Tuning a nanobody against an Actinomycetes CBS domain protein

The starting design is a 120-residue nanobody (VHH) that sits along a helix of its target, a CBS domain protein from Actinomycetes. Every structure and binding effect described here is a computed prediction, not a measurement.

Target: MTEQPATLLPPDPAVVGRTLAGRTVADAMLHHPKVHDHTVSVAELQDLFLNVHVHAALIVDPARRLLTIVERADLTSAAPSPAHALGRLDGRTTHPTADLVEVWGLMVDQGRRRLAVVDDSGTLLGLLALKRSRLGFCSDAGVLARRRERRGEQPSA

Starting nanobody: QVQLVESGGGLVQAGGSLRLSCAASGSISGPYSMGWYRQAPGKQREVVATSLRSGSTNYADSVKGRFTISRDNDKNTVDLQMNNLKPEDTADYYCRAFALLENGDVGFYWGQGTQVTVSS

Numbering runs sequentially along each chain, with no antibody scheme. The target's main helix spans V101 to Q110. At one end, binder Y32 (CDR1) and L52 and R53 (CDR2) gather around target E102. At the other, binder Y37 (framework) and R96 (CDR3) bond to target D109, and binder T50 to target Q110. CDR3's F98 and F108 cover target W104 and G105, while binder V106 rests on a second target helix at P13 and G17. Framework D61 and K64 form salt bridges to target loop residues R88 and D90. Each round swaps binder residues in the current lead, initially this design.

1. Swapping in G30->R + S33->T + V106->I is predicted to make the nanobody a stronger binder. In CDR1, positions 30 and 33 previously had no steady contact; now R30 grazes target D99 and T33 rests against target E102. The larger I106 keeps target P13 and G17 and adds V101, though binder D105 loses its salt bridge to target R18. The extra coverage may explain the gain, and all three swaps carry forward.

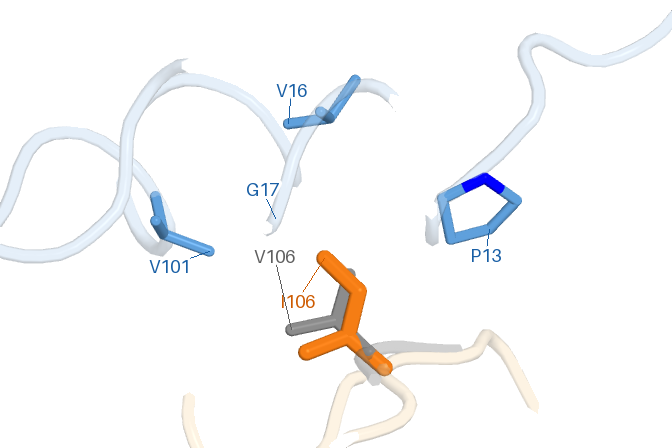
V106->I beside target P13, V16, G17 and V101, with the old side chain gray, the new one orange and target residues blue. Only one of the repeated predictions is pictured each time, with dashes for its possible hydrogen bonds; only those that persist from model to model count as bonds in the text.

2. What S56->T + N58->G does to predicted binding, relative to the current lead, is improve it. In CDR2, N58 only brushed target D90 and G91, whereas G58 makes a backbone hydrogen bond to target Q110, and T56 now grazes target L106. The pose shifts, bringing binder T33, V47 and T50 against target G105, D109 and L106 respectively. Removing a side chain plausibly lets this face settle onto the helix. Both swaps join the lead.

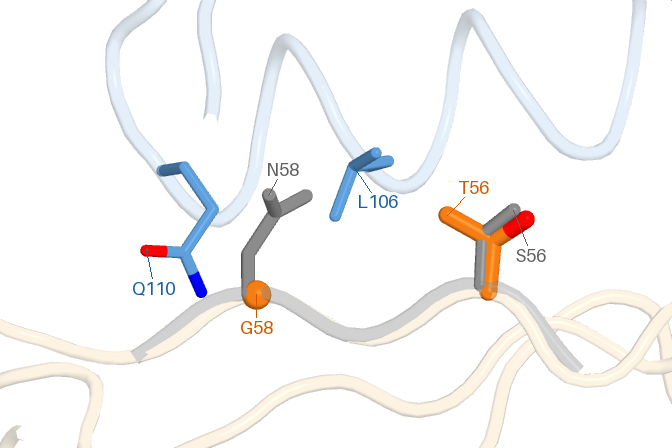
N58->G and S56->T near target L106 and Q110, with the old binder laid onto the new pose.

3. Re: R53->Y + F98->R + F108->I, the model has it binding far more loosely. Y53 keeps the backbone bond to target E102. R98 gains a salt bridge to target D109 but gives up P13 and V101, and I108 leaves target P13 and W104 to skim L9. The pose moves and binder Y37 loses its bond to D109. A new charge pair apparently cannot make up for the lost nonpolar cover.

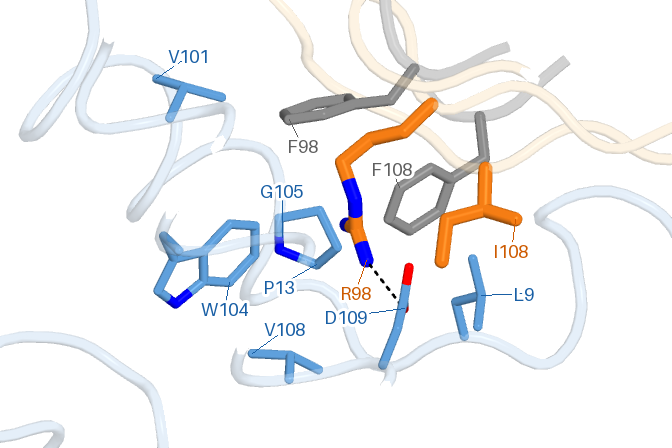
F98->R and F108->I among target P13, V101, W104 and D109.

4. Swapping in Y32->T + L52->N + F98->M is expected to leave a weaker binder. T32 keeps target V101 but loses E102. L52 lay against target E102, V103 and L106, while polar N52 only brushes E102 and L106. M98 still covers target W104 and G105 in a shifted pose. Thinner packing around E102 is a plausible cost, and the lead stays.

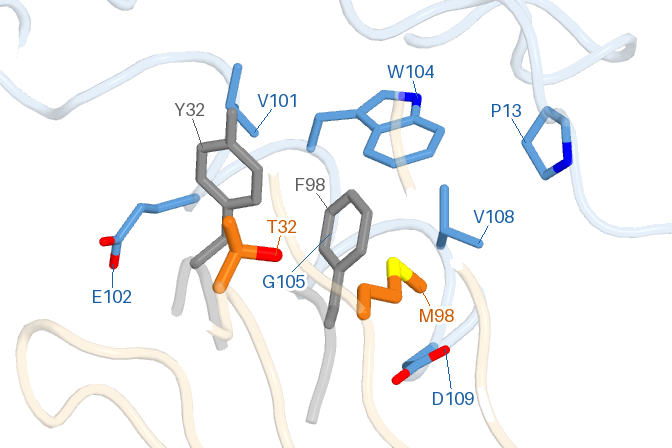
F98->M and Y32->T near target V101, E102, W104 and G105.

5. What N103->S + I106->V does to computed binding is essentially nothing. Binder position 103 in CDR3 has no steady contact either way. V106 touches target A14 and G17 as isoleucine did, plus P13. Either branched hydrophobe seems adequate, which suggests the isoleucine mattered little in round 1. Neither swap is kept.

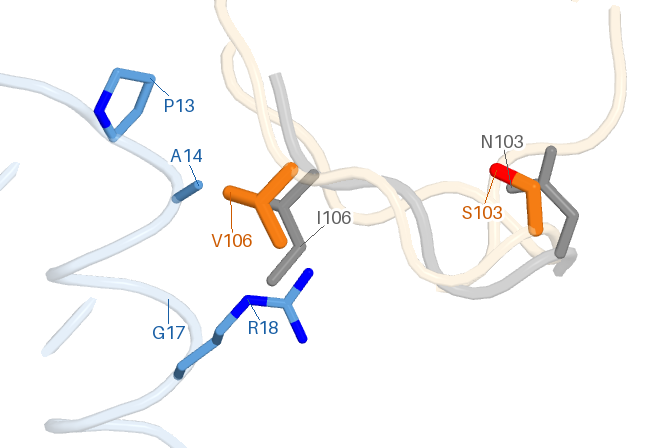
I106->V and N103->S with target P13, A14, G17 and R18.

6. Re: L52->E + G58->E + D105->H, predicted binding is far looser. The model cannot place this variant reliably, so its contacts are unknown. Binder D105 had no steady partner, but L52 covered target E102, V103 and L106, and G58 bonded to target Q110. A carboxylate at 52 could both spoil that packing and repel E102.

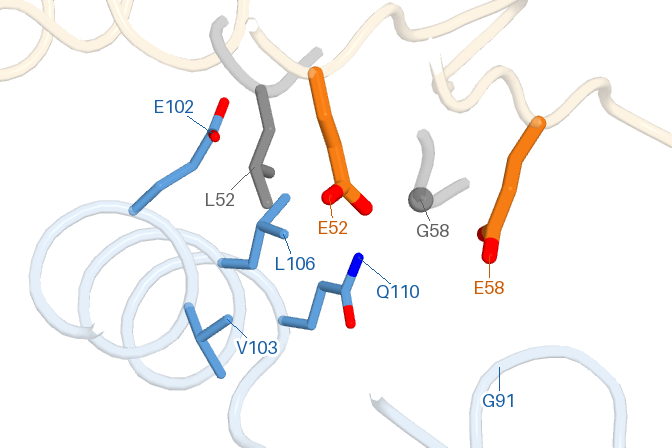
L52->E and G58->E near target E102, V103, L106 and Q110.

7. Swapping in Y32->N + S54->K + G104->Y gives a weaker binder in the prediction. N32 trades the ring's packing on target V101 and E102 for a backbone bond to E102. K54 loses the backbone bond serine made there, despite its complementary charge. Y104 in CDR3 reaches target R18, but the pose shifts and binder V47 and T50 lose their links to target D109. The peripheral gain seems not to repay the losses on the main helix.

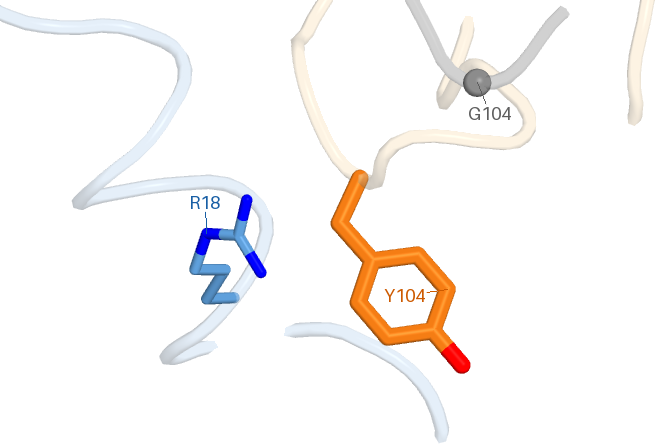
G104->Y beside target R18, with the old binder laid onto the new pose.

8. What I106->V + G107->E does to modelled binding is reduce it sharply, leaving no trustworthy placement. Valine at 106 was tolerated in round 5, so suspicion falls on E107. The glycine lightly touched target P13 and sits between two CDR3 contact residues, where added bulk, charge or stiffness could disturb the loop.

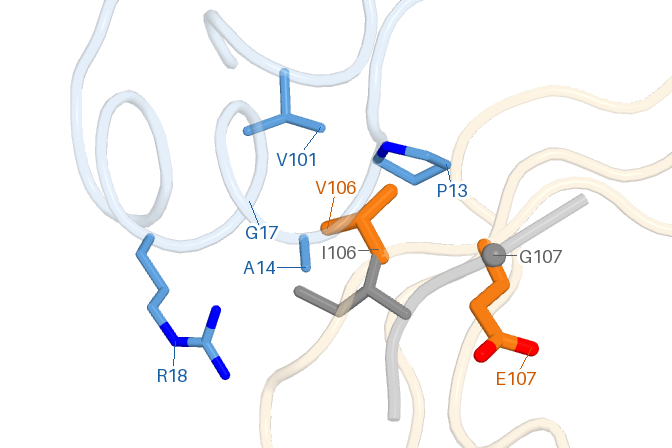
I106->V and G107->E near target P13, A14, G17 and V101.

9. Re: G58->Y + D105->E + G107->E, it is predicted to bind far more loosely. Y58 lies against target L106 in place of the bond to Q110, E105 reaches target A14, and E107 finds no steady partner. The pose shifts, and binder T33, V47 and T50 lose contacts with target G105 and D109. That undoes much of the seating from round 2, although E107 may share the blame.

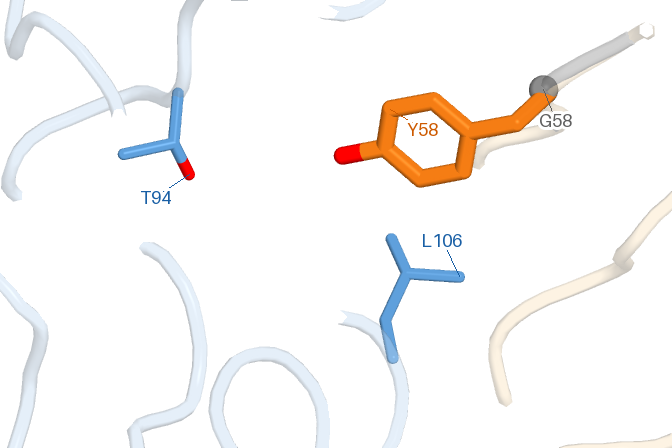
G58->Y near target T94 and L106, with the old binder laid onto the new pose.

10. Swapping in Y32->F + G58->K + F98->V is expected to leave a much weaker binder, with no dependable pose. F32 removes only a hydroxyl from the ring beside target V101 and E102. K58 puts a long chain where glycine approached target Q110, and V98 shortens the residue covering target W104 and G105. The latter two look more disruptive, but their effects cannot be separated.

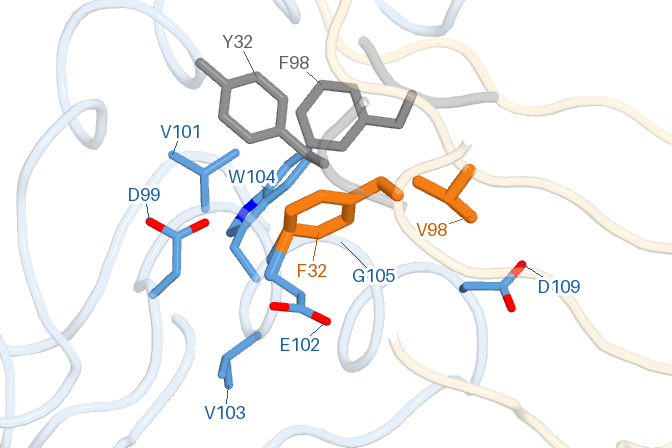
F98->V and Y32->F near target V101, E102, W104 and G105.

11. What G58->V + R96->H + F108->I does to predicted binding is cut it heavily, and no convincing complex emerges. Histidine is shorter than arginine and mostly neutral, so it is unlikely to preserve the salt bridge to target D109. The variant also removes the ring against target P13 and W104 and adds a branched side chain at 58.

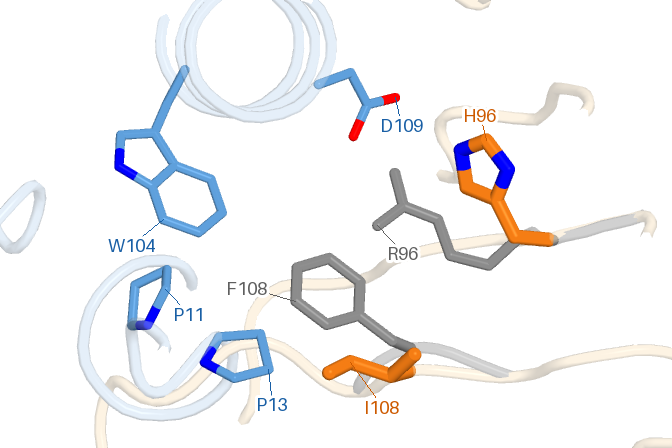
F108->I and R96->H near target P13, W104 and D109, with the variant laid onto the earlier design's pose.

12. Re: T33->V + G58->W + F108->R, the computed binding is far looser and the placement uncertain. Valine is close in shape to the threonine that met target G105. The other swaps are drastic: tryptophan replaces glycine beside target Q110, and arginine brings a charge to the nonpolar patch at target P13 and W104. Either could be responsible.

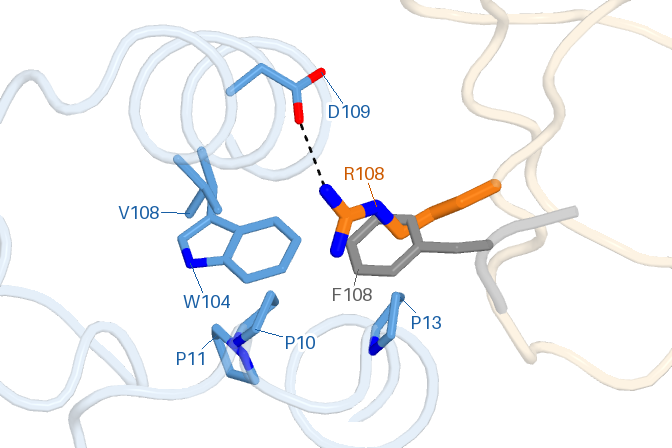
F108->R near target P11, P13, W104 and V108.

13. Swapping in G58->H + F108->G makes for a much weaker binder in the model, again without a reliable pose. Glycine at 108 leaves no side chain to cover target P13 and W104, while histidine may crowd the approach to target Q110. Both positions recur in losing variants, though neither is changed alone.

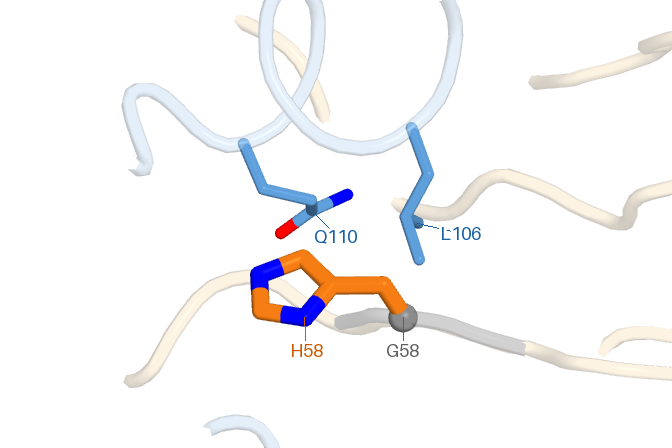
G58->H near target L106 and Q110, with the variant laid onto the earlier design's pose.

14. What P31->I + R53->Y + G58->Y does to expected binding is reduce it. Binder position 31 has no steady contact before or after, and Y53 retains the backbone bond to target E102. Y58 meets target G91 and L106, but the T33, V47 and T50 contacts lost in round 9 vanish again. That repeat suggests tyrosine at 58 props this face away from the helix.

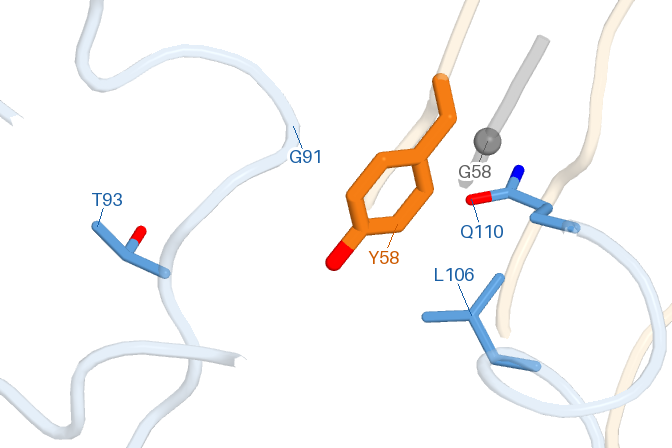
G58->Y among target G91, T93, L106 and Q110.

15. Re: G58->D + Y59->R + F108->I, the prediction is far looser binding. D58 touches target Q110 and forms a salt bridge with R112, replacing glycine's backbone bond. R59 skims those same residues, where tyrosine skimmed Q110. I108 keeps target P13 but loses W104. As in round 3, a new salt bridge fails to rescue a variant lacking the F108 ring.

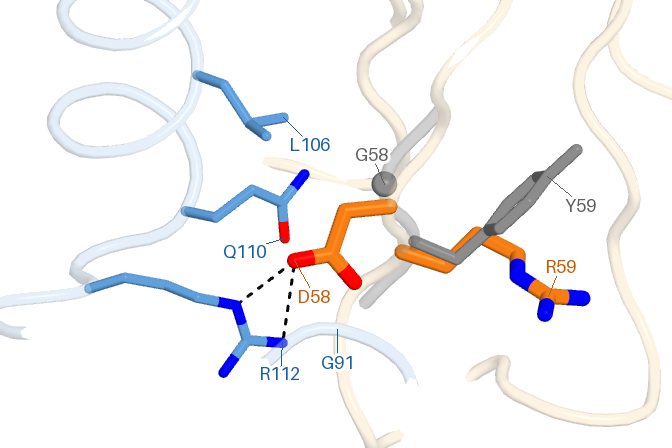
G58->D and Y59->R near target L106, Q110 and R112.

16. Swapping in R53->I + Y59->N + F98->M is predicted to leave a much weaker binder. I53 rests against target E102 without the old backbone bond, and N59 brushes target Q110 as tyrosine did. M98 keeps target V101, W104 and G105 but loses P13. Binder S54 and D105 even gain polar contacts. These modest changes do not explain so large a drop.

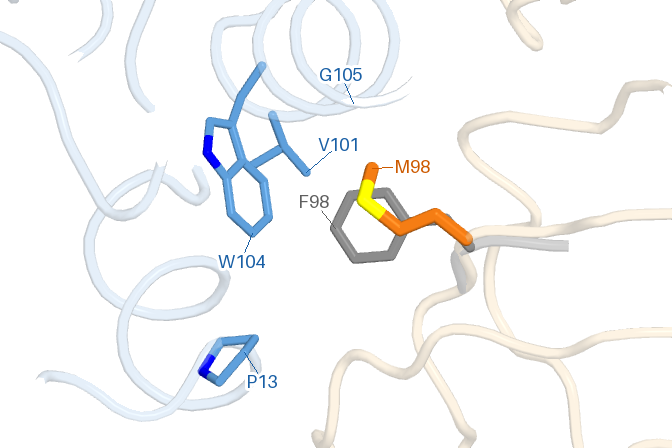
F98->M against target P13, V101, W104 and G105.

17. What R53->D + F98->L + I106->V does to predicted binding is improve it. D53 sits against target E102 despite their like charges, while binder R30 gains salt bridges to target D99 and E102, and binder S54 adds a hydrogen bond to E102. Removing R53 may make room for this network, with R30 offsetting the repulsion. L98 keeps only target W104, V106 meets target P13 and G17, and G58's bond to target Q110 disappears. No swap can be credited alone, and all three carry forward.

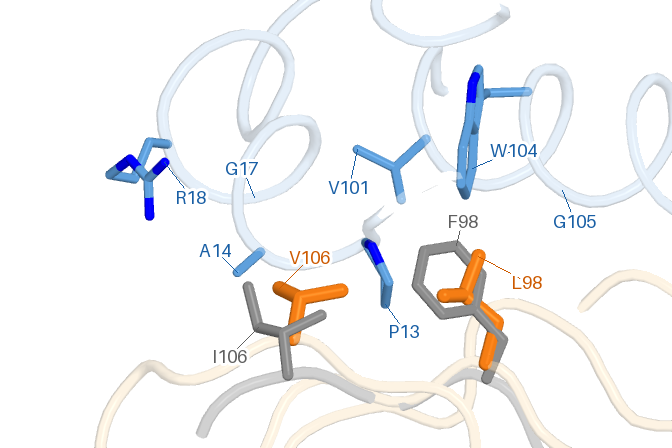
F98->L and I106->V near target P13, G17, V101 and W104.

18. Re: D53->R + S54->G + G107->E, it binds more loosely than the current lead in the model. R53 still touches target E102, but G54 loses serine's backbone and side-chain bonds to it. E107 grazes target P13 as glycine did. Restoring an opposite charge beside E102 and regaining G58's bond to target Q110 are not enough, perhaps because of the lost serine or the glutamate at 107.

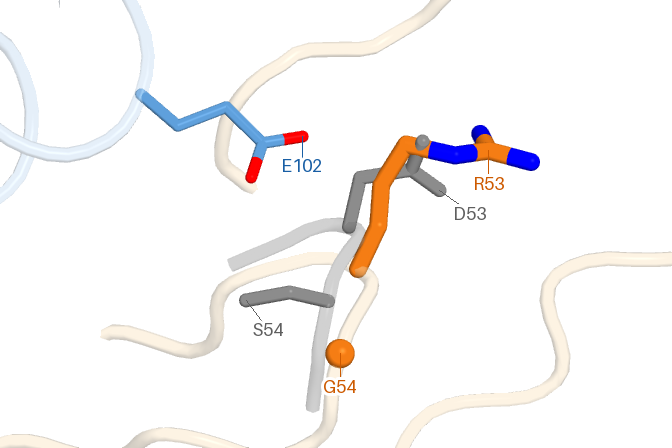
D53->R and S54->G beside target E102.

The best design overall comes from round 17, with a confidently modelled interface and far better predicted binding than the start. Its net changes are G30->R + S33->T + R53->D + S56->T + N58->G + F98->L.

Final nanobody: QVQLVESGGGLVQAGGSLRLSCAASGSISRPYTMGWYRQAPGKQREVVATSLDSGTTGYADSVKGRFTISRDNDKNTVDLQMNNLKPEDTADYYCRALALLENGDVGFYWGQGTQVTVSS

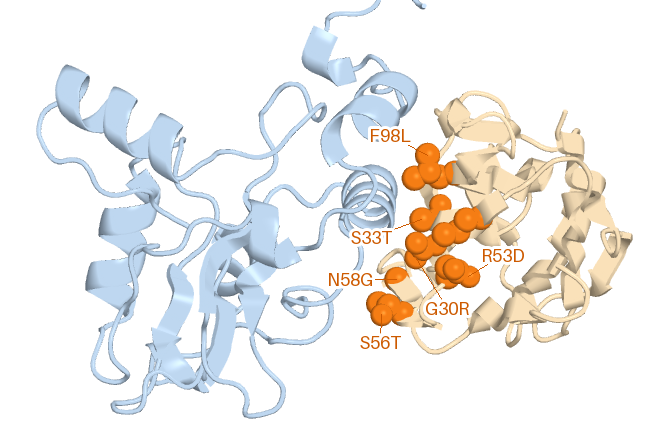
The whole final complex, with the target pale blue, the binder pale orange and side chains that differ from the start as orange spheres.

The predictions favor a binder seated closely along the target's V101 to Q110 helix, though grouped swaps make each preference an inference. At the acidic D99 and E102 end, they favor arginine at binder 30, serine at 54 for hydrogen bonding, and Y32 and L52 for packing, with aspartate accepted at 53. In the middle, small T33 fits against target G105. At the far end, binder Y37, T50 and R96 supply polar partners for target D109, with V47 packed alongside and T50 also bonding to Q110.

Over target P13, G17 and W104, the predictions favor nonpolar CDR3 side chains: phenylalanine at 108, leucine or phenylalanine at 98, and valine or isoleucine at 106. Glycine is preferred at binder 58, probably for its size, since the best design does without its hydrogen bond. The changes to avoid are side chains at 58, glutamate at 107, loss of the F108 ring, polar replacements for L52, and new salt bridges that cost packing on the main helix.